The target is a site-specific integrase from Weissella cibaria.

Target sequence: SIRLPTPISKPDRSYRVDVYDRPQLAAFMDAVKDKYDNVDQYHKLAYLRLLAFTGIRNGEARALTWSDMHLDRDEPFIDVNKTMSDNTGHGVVINPPKTKAGSRKVMIDAETANILKRWRAIQGQALMRRGLPSNVVWTNQRLSGRISSNQPREWLLAAIRGTDVPQINVHGLRHTY

Starting minibinder sequence: MVKEIIDMNGKSFDEVAEKIADYIGKGVKSIKIYKDKDGKKVVELEIDLPEKEAEEIIEEIRKLLQ

This is the structural model for those sequences.
Amino acid sequence: SIRLPTPISKPDRSYRVDVYDRPQLAAFMDAVKDKYDNVDQYHKLAYLRLLAFTGIRNGEARALTWSDMHLDRDEPFIDVNKTMSDNTGHGVVINPPKTKAGSRKVMIDAETANILKRWRAIQGQALMRRGLPSNVVWTNQRLSGRISSNQPREWLLAAIRGTDVPQINVHGLRHTY
Amino acid sequence: MVKEIIDMNGKSFDEVAEKIADYIGKGVKSIKIYKDKDGKKVVELEIDLPEKEAEEIIEEIRKLLQ
């Protein structure tokens, strides 16, 4: 059946969906861009775009290194070959995907590639100014480490606050595309 | 399968992960970065390679973490 559009005049912020349809995804990305299209927060825009438009898992995204990113070609893609999870007791675990299907090349569209290239440029300029190298795609704003596993949810909720965009779990974003 | 535990020499979990994450796919099956029971920060590796090749990777990682 056809998914009904979001109410127009008085959005219900508690309204929740499992998966966005095309208009909801467009509205979501508009909200994300409205909030995070600036130098200090661009990593949040790029990260949420990545999840929504590639379908990779949060742990897979957190594990990405720049050597996995093949952005400067006619058909850009990402090598998804490892996952990161938090270890009990405040550590991290990095593993290959559990199945062969998890180790894969993920084709990405031109807009997603351009957003990722802009993040790389922003990150690179900040790192160069500080004299720090980084192979990690997803560093925090302060360039002191990796993003935490719960931050994407916080970014998502903050971006849609006060908009007509319904709530969704971070996991649901990967199923939208 | 070769298992090895390496001292992180005071480096942070994120710094170590950054330096060695790409060894996944070069024969390293698992990288665990944690504090052991004595509070020491360590890297635990599981390497699915013959012992000589595994020792080469272990030595590379030790040098990166010095």

Every structure here is predicted, and every effect on binding is computed from those structures rather than measured.

We begin with I31L and K32R, in the binder's second strand. I31 pairs backbone to backbone with target I94, and K32 rests on target V93. Grafting these edits onto the template, our best design so far, loosens its predicted grip. The variant has no trustworthy placement on the target, so we cannot say how even these conservative edits do harm.

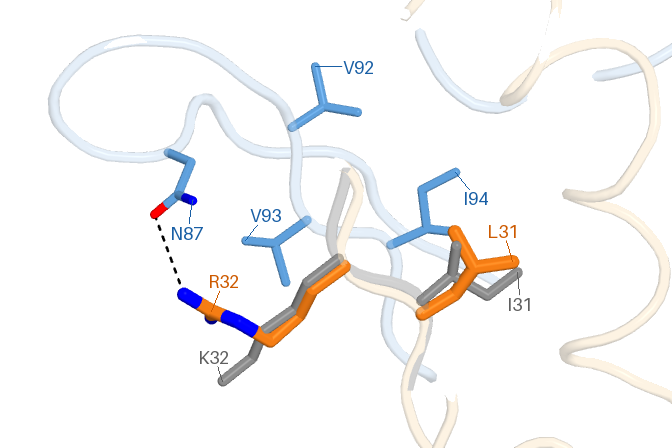
I31L and K32R near target N87, V92, V93 and I94, with old side chains gray, new ones orange and target residues blue. In every panel, a dashed line is a polar contact in that particular model; the text follows the consensus of the predictions, so the two can differ.

Step two combines K29V and I31G in the same strand. K29 only grazes target N95 and P96, while I31 makes that backbone pairing. Predicted affinity after these edits is sharply reduced, and again no reliable complex emerges. Flexible glycine may destabilize the strand, although the valine could share the blame.

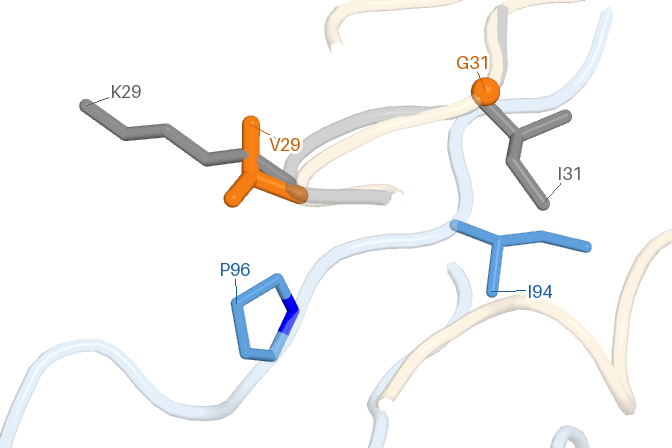
I31G and K29V, overlaid on the template's pose, near target I94 and P96.

Next comes I33L, where the isoleucine pairs its backbone with target V92. If the binder undergoes this edit, its complex is expected to form about as readily. Leucine keeps the pairing and adds packing against V92, apparently too little to matter. We stay with the starting design.

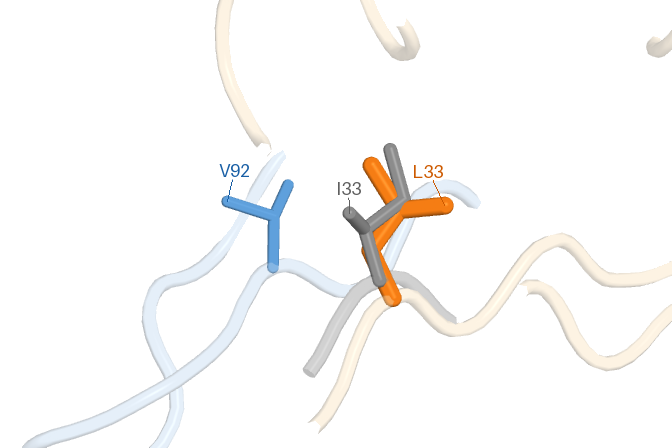
I33L beside target V92.

Now to the binder's first helix, and E18D. E18 lies against target S134 and V136 and hydrogen-bonds to the backbone of target N135. The way I read the prediction, this is essentially a non-event for binding. The shorter aspartate keeps only the V136 contact, which suggests the others contribute little here. The template keeps E18.

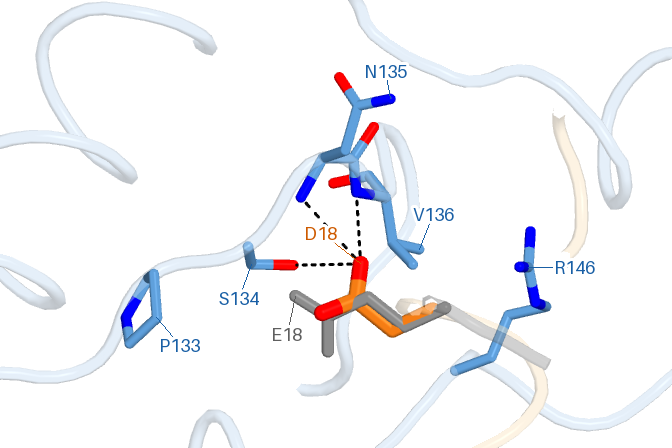
E18D by target P133 to V136 and R146.

Step five pairs A21E in that helix with K29I in the strand. A21 touches target K82, and K29 brushes target N95 and P96. If these edits go ahead, the template is predicted to be outperformed, so both are carried forward. E21 packs on target K82 and I94 and forms a salt bridge with target R146, while I29 makes a backbone hydrogen bond to N95. Binder I31 also settles against I94, though binder D22 loses its hydrogen bond to target T65. An acid plausibly suits this basic patch, but this step cannot divide the credit.

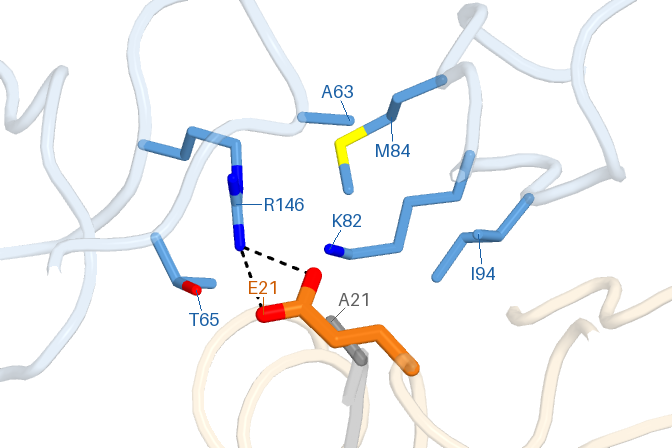
A21E among target T65, K82, M84, I94 and R146.

Then we try K32H together with I33L. K32 sits on target V93, and I33 now both pairs with and packs against target V92. Grafting these onto the template improves its predicted grip, and we keep both. The new residues make the same contacts as the old, and binder F13 slips off target G91, so the contacts don't explain the gain. Since I33L alone was neutral, histidine may be responsible, but that comparison used an earlier template.

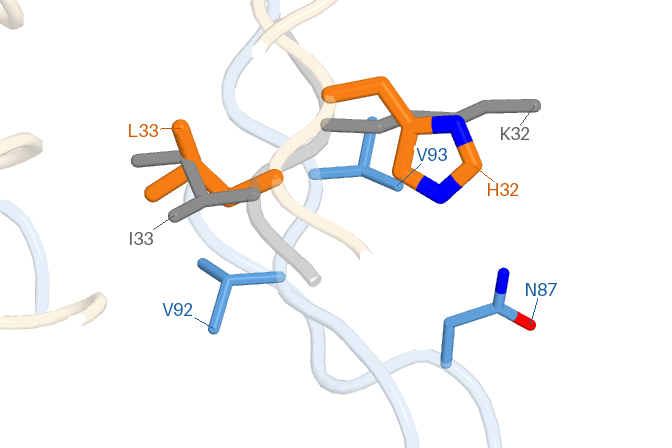
I33L and K32H near target N87, V92 and V93.

Step seven is I24T with L33V. I24, in the loop after the first helix, nestles against target K82, I94, N95 and P96, and L33 pairs with and leans on target V92. Modelled affinity after these edits falls steeply, with no dependable binding position. Both shrink a hydrophobic side chain, and threonine adds polarity, so either could leave the interface poorly filled.

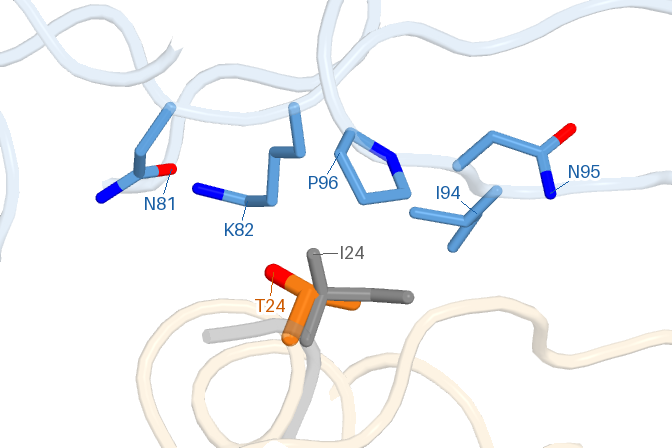
I24T near target N81, K82, I94, N95 and P96.

Back in the first helix we make D14E, where the aspartate lies against target G145. With this edit, the complex is predicted to form less readily. Glutamate keeps that contact and reaches target R146 with a salt bridge, so the contacts don't account for the loss. Perhaps a partner for R146 adds little when binder E21 already serves it.

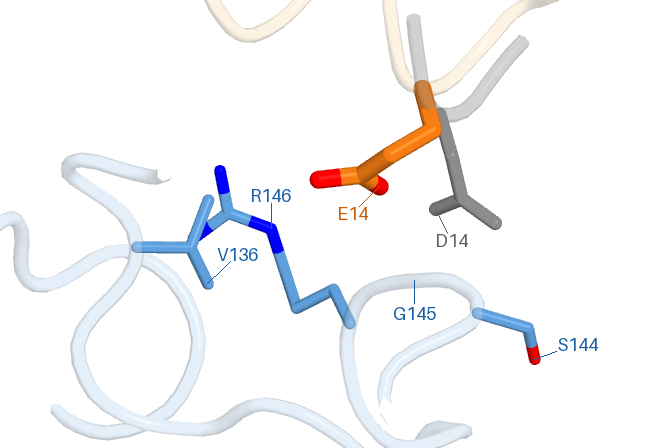
D14E by target V136, S144, G145 and R146.

Step nine brings A17P and K35E. A17, in the first helix, just skims target I94, and K35, in the second strand, has no consistent target contact. As I see the models, this is a heavy loss for binding. P17 packs on I94 and binder F13 picks up target H90, but binder D22 loses its salt bridge to target K82, and E35 still finds no partner. Proline lacks the backbone NH a helix needs and is bulkier than alanine, making it the likelier culprit, though the charge reversal may contribute.

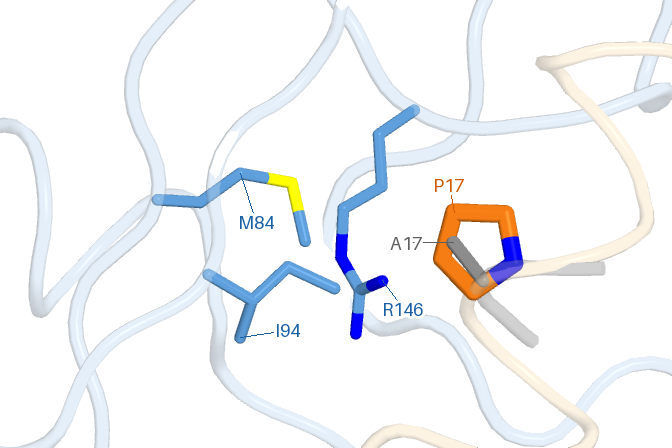
A17P near target M84, I94 and R146.

Next are E21K and I29V. In this template E21 packs on target T65 and K82 and bridges to target R146, while I29 hydrogen-bonds through its backbone to target N95. If these go ahead, the template is expected to remain by far the better binder. The variant cannot be placed with confidence. Lysine puts positive charge beside K82 and R146, so repulsion is plausible, but the valine's share is unknown.

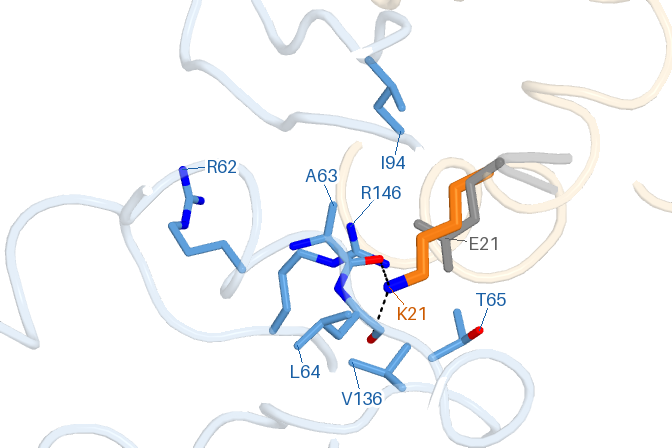
E21K among target R62 to T65, I94, V136 and R146.

Step eleven combines I24Y and H32N. I24 fills its niche among target K82, I94, N95 and P96, and H32 lies on target V93. Grafting these onto the template greatly loosens its modelled grip, leaving no convincing complex. Tyrosine may be too large for the niche, or asparagine may cover V93 poorly.

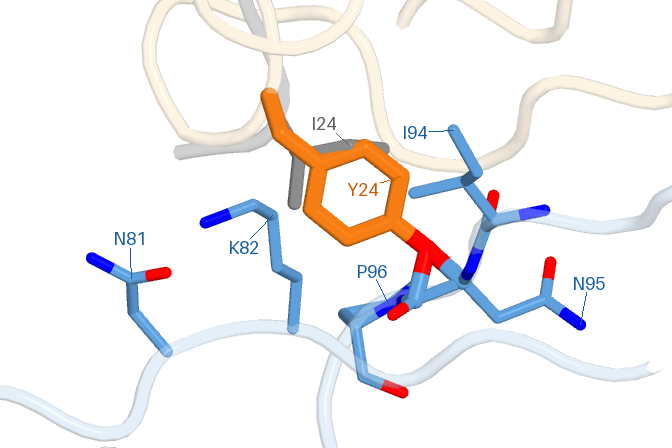
I24Y near target N81, K82, I94, N95 and P96.

Now we take E21A alone, replacing the glutamate that touches target T65, K82 and R146. Computed affinity after this edit is reduced. Alanine retains only the K82 contact, and in the strand, binder I29 loses its bond to target N95 and binder I31 its packing on target I94. This isolates a contribution from E21, which seems both to complement the local charge and to help seat the strand.

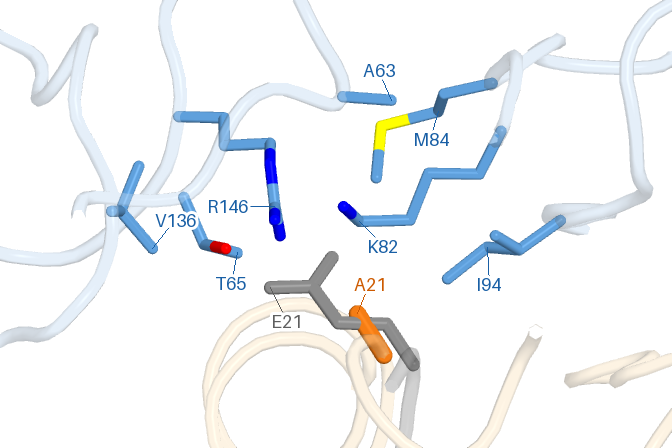
E21A among target T65, K82, I94, V136 and R146.

Step thirteen is A17L, at the helix alanine that lightly touches target I94. If the binder undergoes this edit, its complex is predicted to form far less readily. Leucine packs on I94, but binder E18, I31 and L33 lose their packing on target V136, I94 and V92, respectively. The larger side chain probably wedges the surfaces apart, and limited room would fit the proline result too.

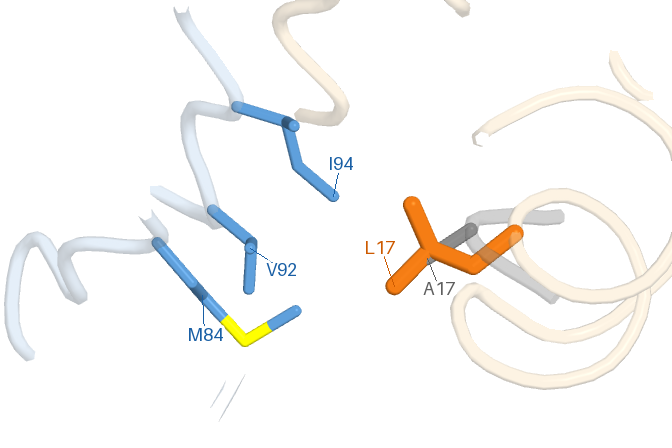
A17L near target M84, V92 and I94.

We continue in that helix with F13L and E21R. F13 now rests on target V92, and E21 contacts target T65 and K82 and bridges to R146. To my eye, the prediction is a loss for binding. L13 only brushes target H90 and G91. R21 hydrogen-bonds to the target backbone at R62, A63 and G145 and packs on target T65, K82, I94 and V136. Binder D14 takes over the R146 salt bridge, while binder I31 comes off I94. Arginine's new contacts apparently don't offset the lost aromatic packing, the lost acid, or both.

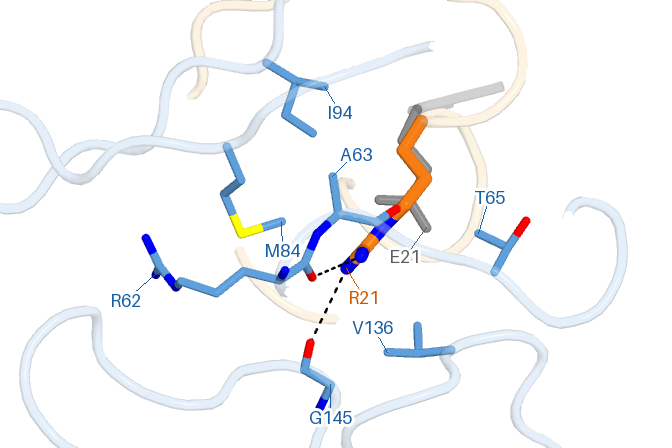
E21R among target R62, A63, T65, I94, V136 and G145.

Step fifteen makes I24S alone, at the loop residue tucked against target K82, I94, N95 and P96. If it goes ahead, the template is predicted to stay much the better binder. No credible placement survives this single edit. Together with the threonine and tyrosine variants, it suggests that the niche needs a hydrophobic side chain of about isoleucine's size.

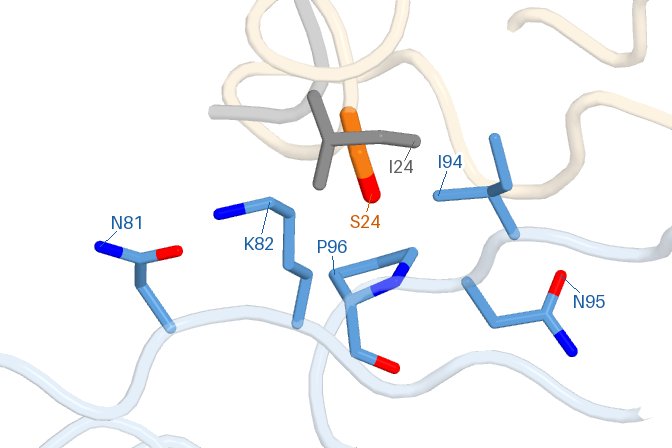
I24S near target N81, K82, I94, N95 and P96.

Then comes S30Q in the second strand, where serine hydrogen-bonds to target N95. Grafting this onto the template tightens its predicted grip, and it is carried forward. Glutamine keeps a hydrogen bond to N95 and also lies across target V93. Its extra length probably lets it cover hydrophobic surface while its amide stays available for polar contact.

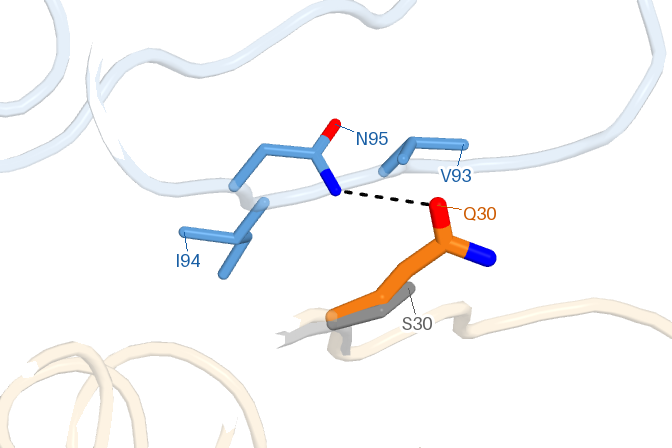
S30Q beside target V93, I94 and N95.

Step seventeen pairs I29K with E56K. I29 makes its backbone bond to target N95, and E56, in the binder's second helix, has no lasting target contact. Predicted affinity after these edits is reduced. K29 keeps the backbone bond and K56 stays out of the interface, but binder Q30 loses its hydrogen bond to N95. Isoleucine may hold the strand in better shape, although the added positive charge at either site could also matter.

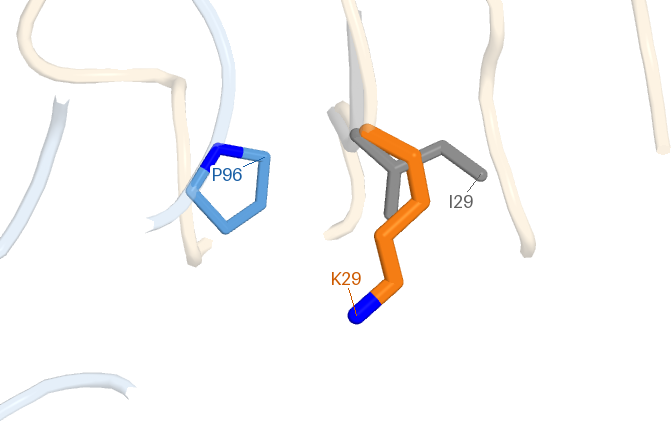
I29K near target P96.

The best design overall is therefore the template from step sixteen, carrying A21E, K29I, S30Q, K32H and I33L. Its interface is modelled with confidence, and it is predicted to bind far better than the starting design.

Final sequence: MVKEIIDMNGKSFDEVAEKIEDYIGKGVIQIHLYKDKDGKKVVELEIDLPEKEAEEIIEEIRKLLQ

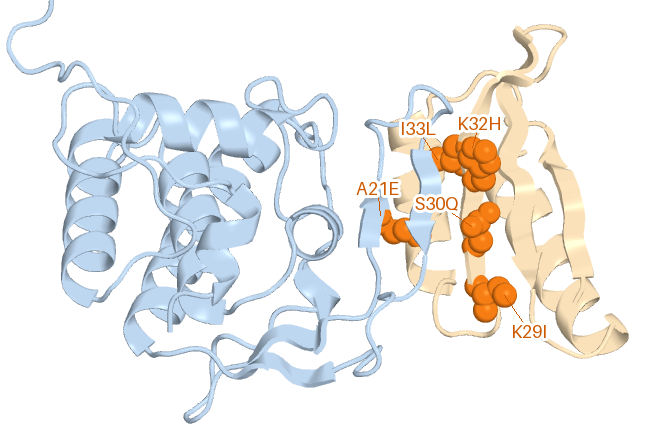
The whole final complex, with the target pale blue, the binder pale orange and side chains that differ from the start as orange spheres.

So what does this target want? The predictions favor a binder strand running along target V92 to N95, with backbone hydrogen bonds from binder positions 29, 31 and 33. They favor isoleucine at 29 and 31, isoleucine or leucine at 33, and glutamine at 30 to reach both V93 and N95. Histidine at 32 covers V93 and, in the final model, hydrogen-bonds to the backbone of target H90. In the binder's loop, isoleucine at 24 appears to be an anchor.

Along the binder's first helix, the predictions favor glutamate at 21 for target R146, aspartate at 14 against target G145, and a small alanine at 17 opposite target I94. The best design also keeps F13 on target V92 and D22 bridging to target K82, though neither was changed alone, and either acid serves at 18.

The models argue against bulk at 17, a small polar residue at 24, a longer acid at 14 and giving up the acid at 21. On the weaker evidence of paired edits, they also disfavor proline in the helix, positive charge at 21, tyrosine at 24 and glycine or leucine at 31. Above all, they favor new contacts that leave the helix and strand seated together on the target.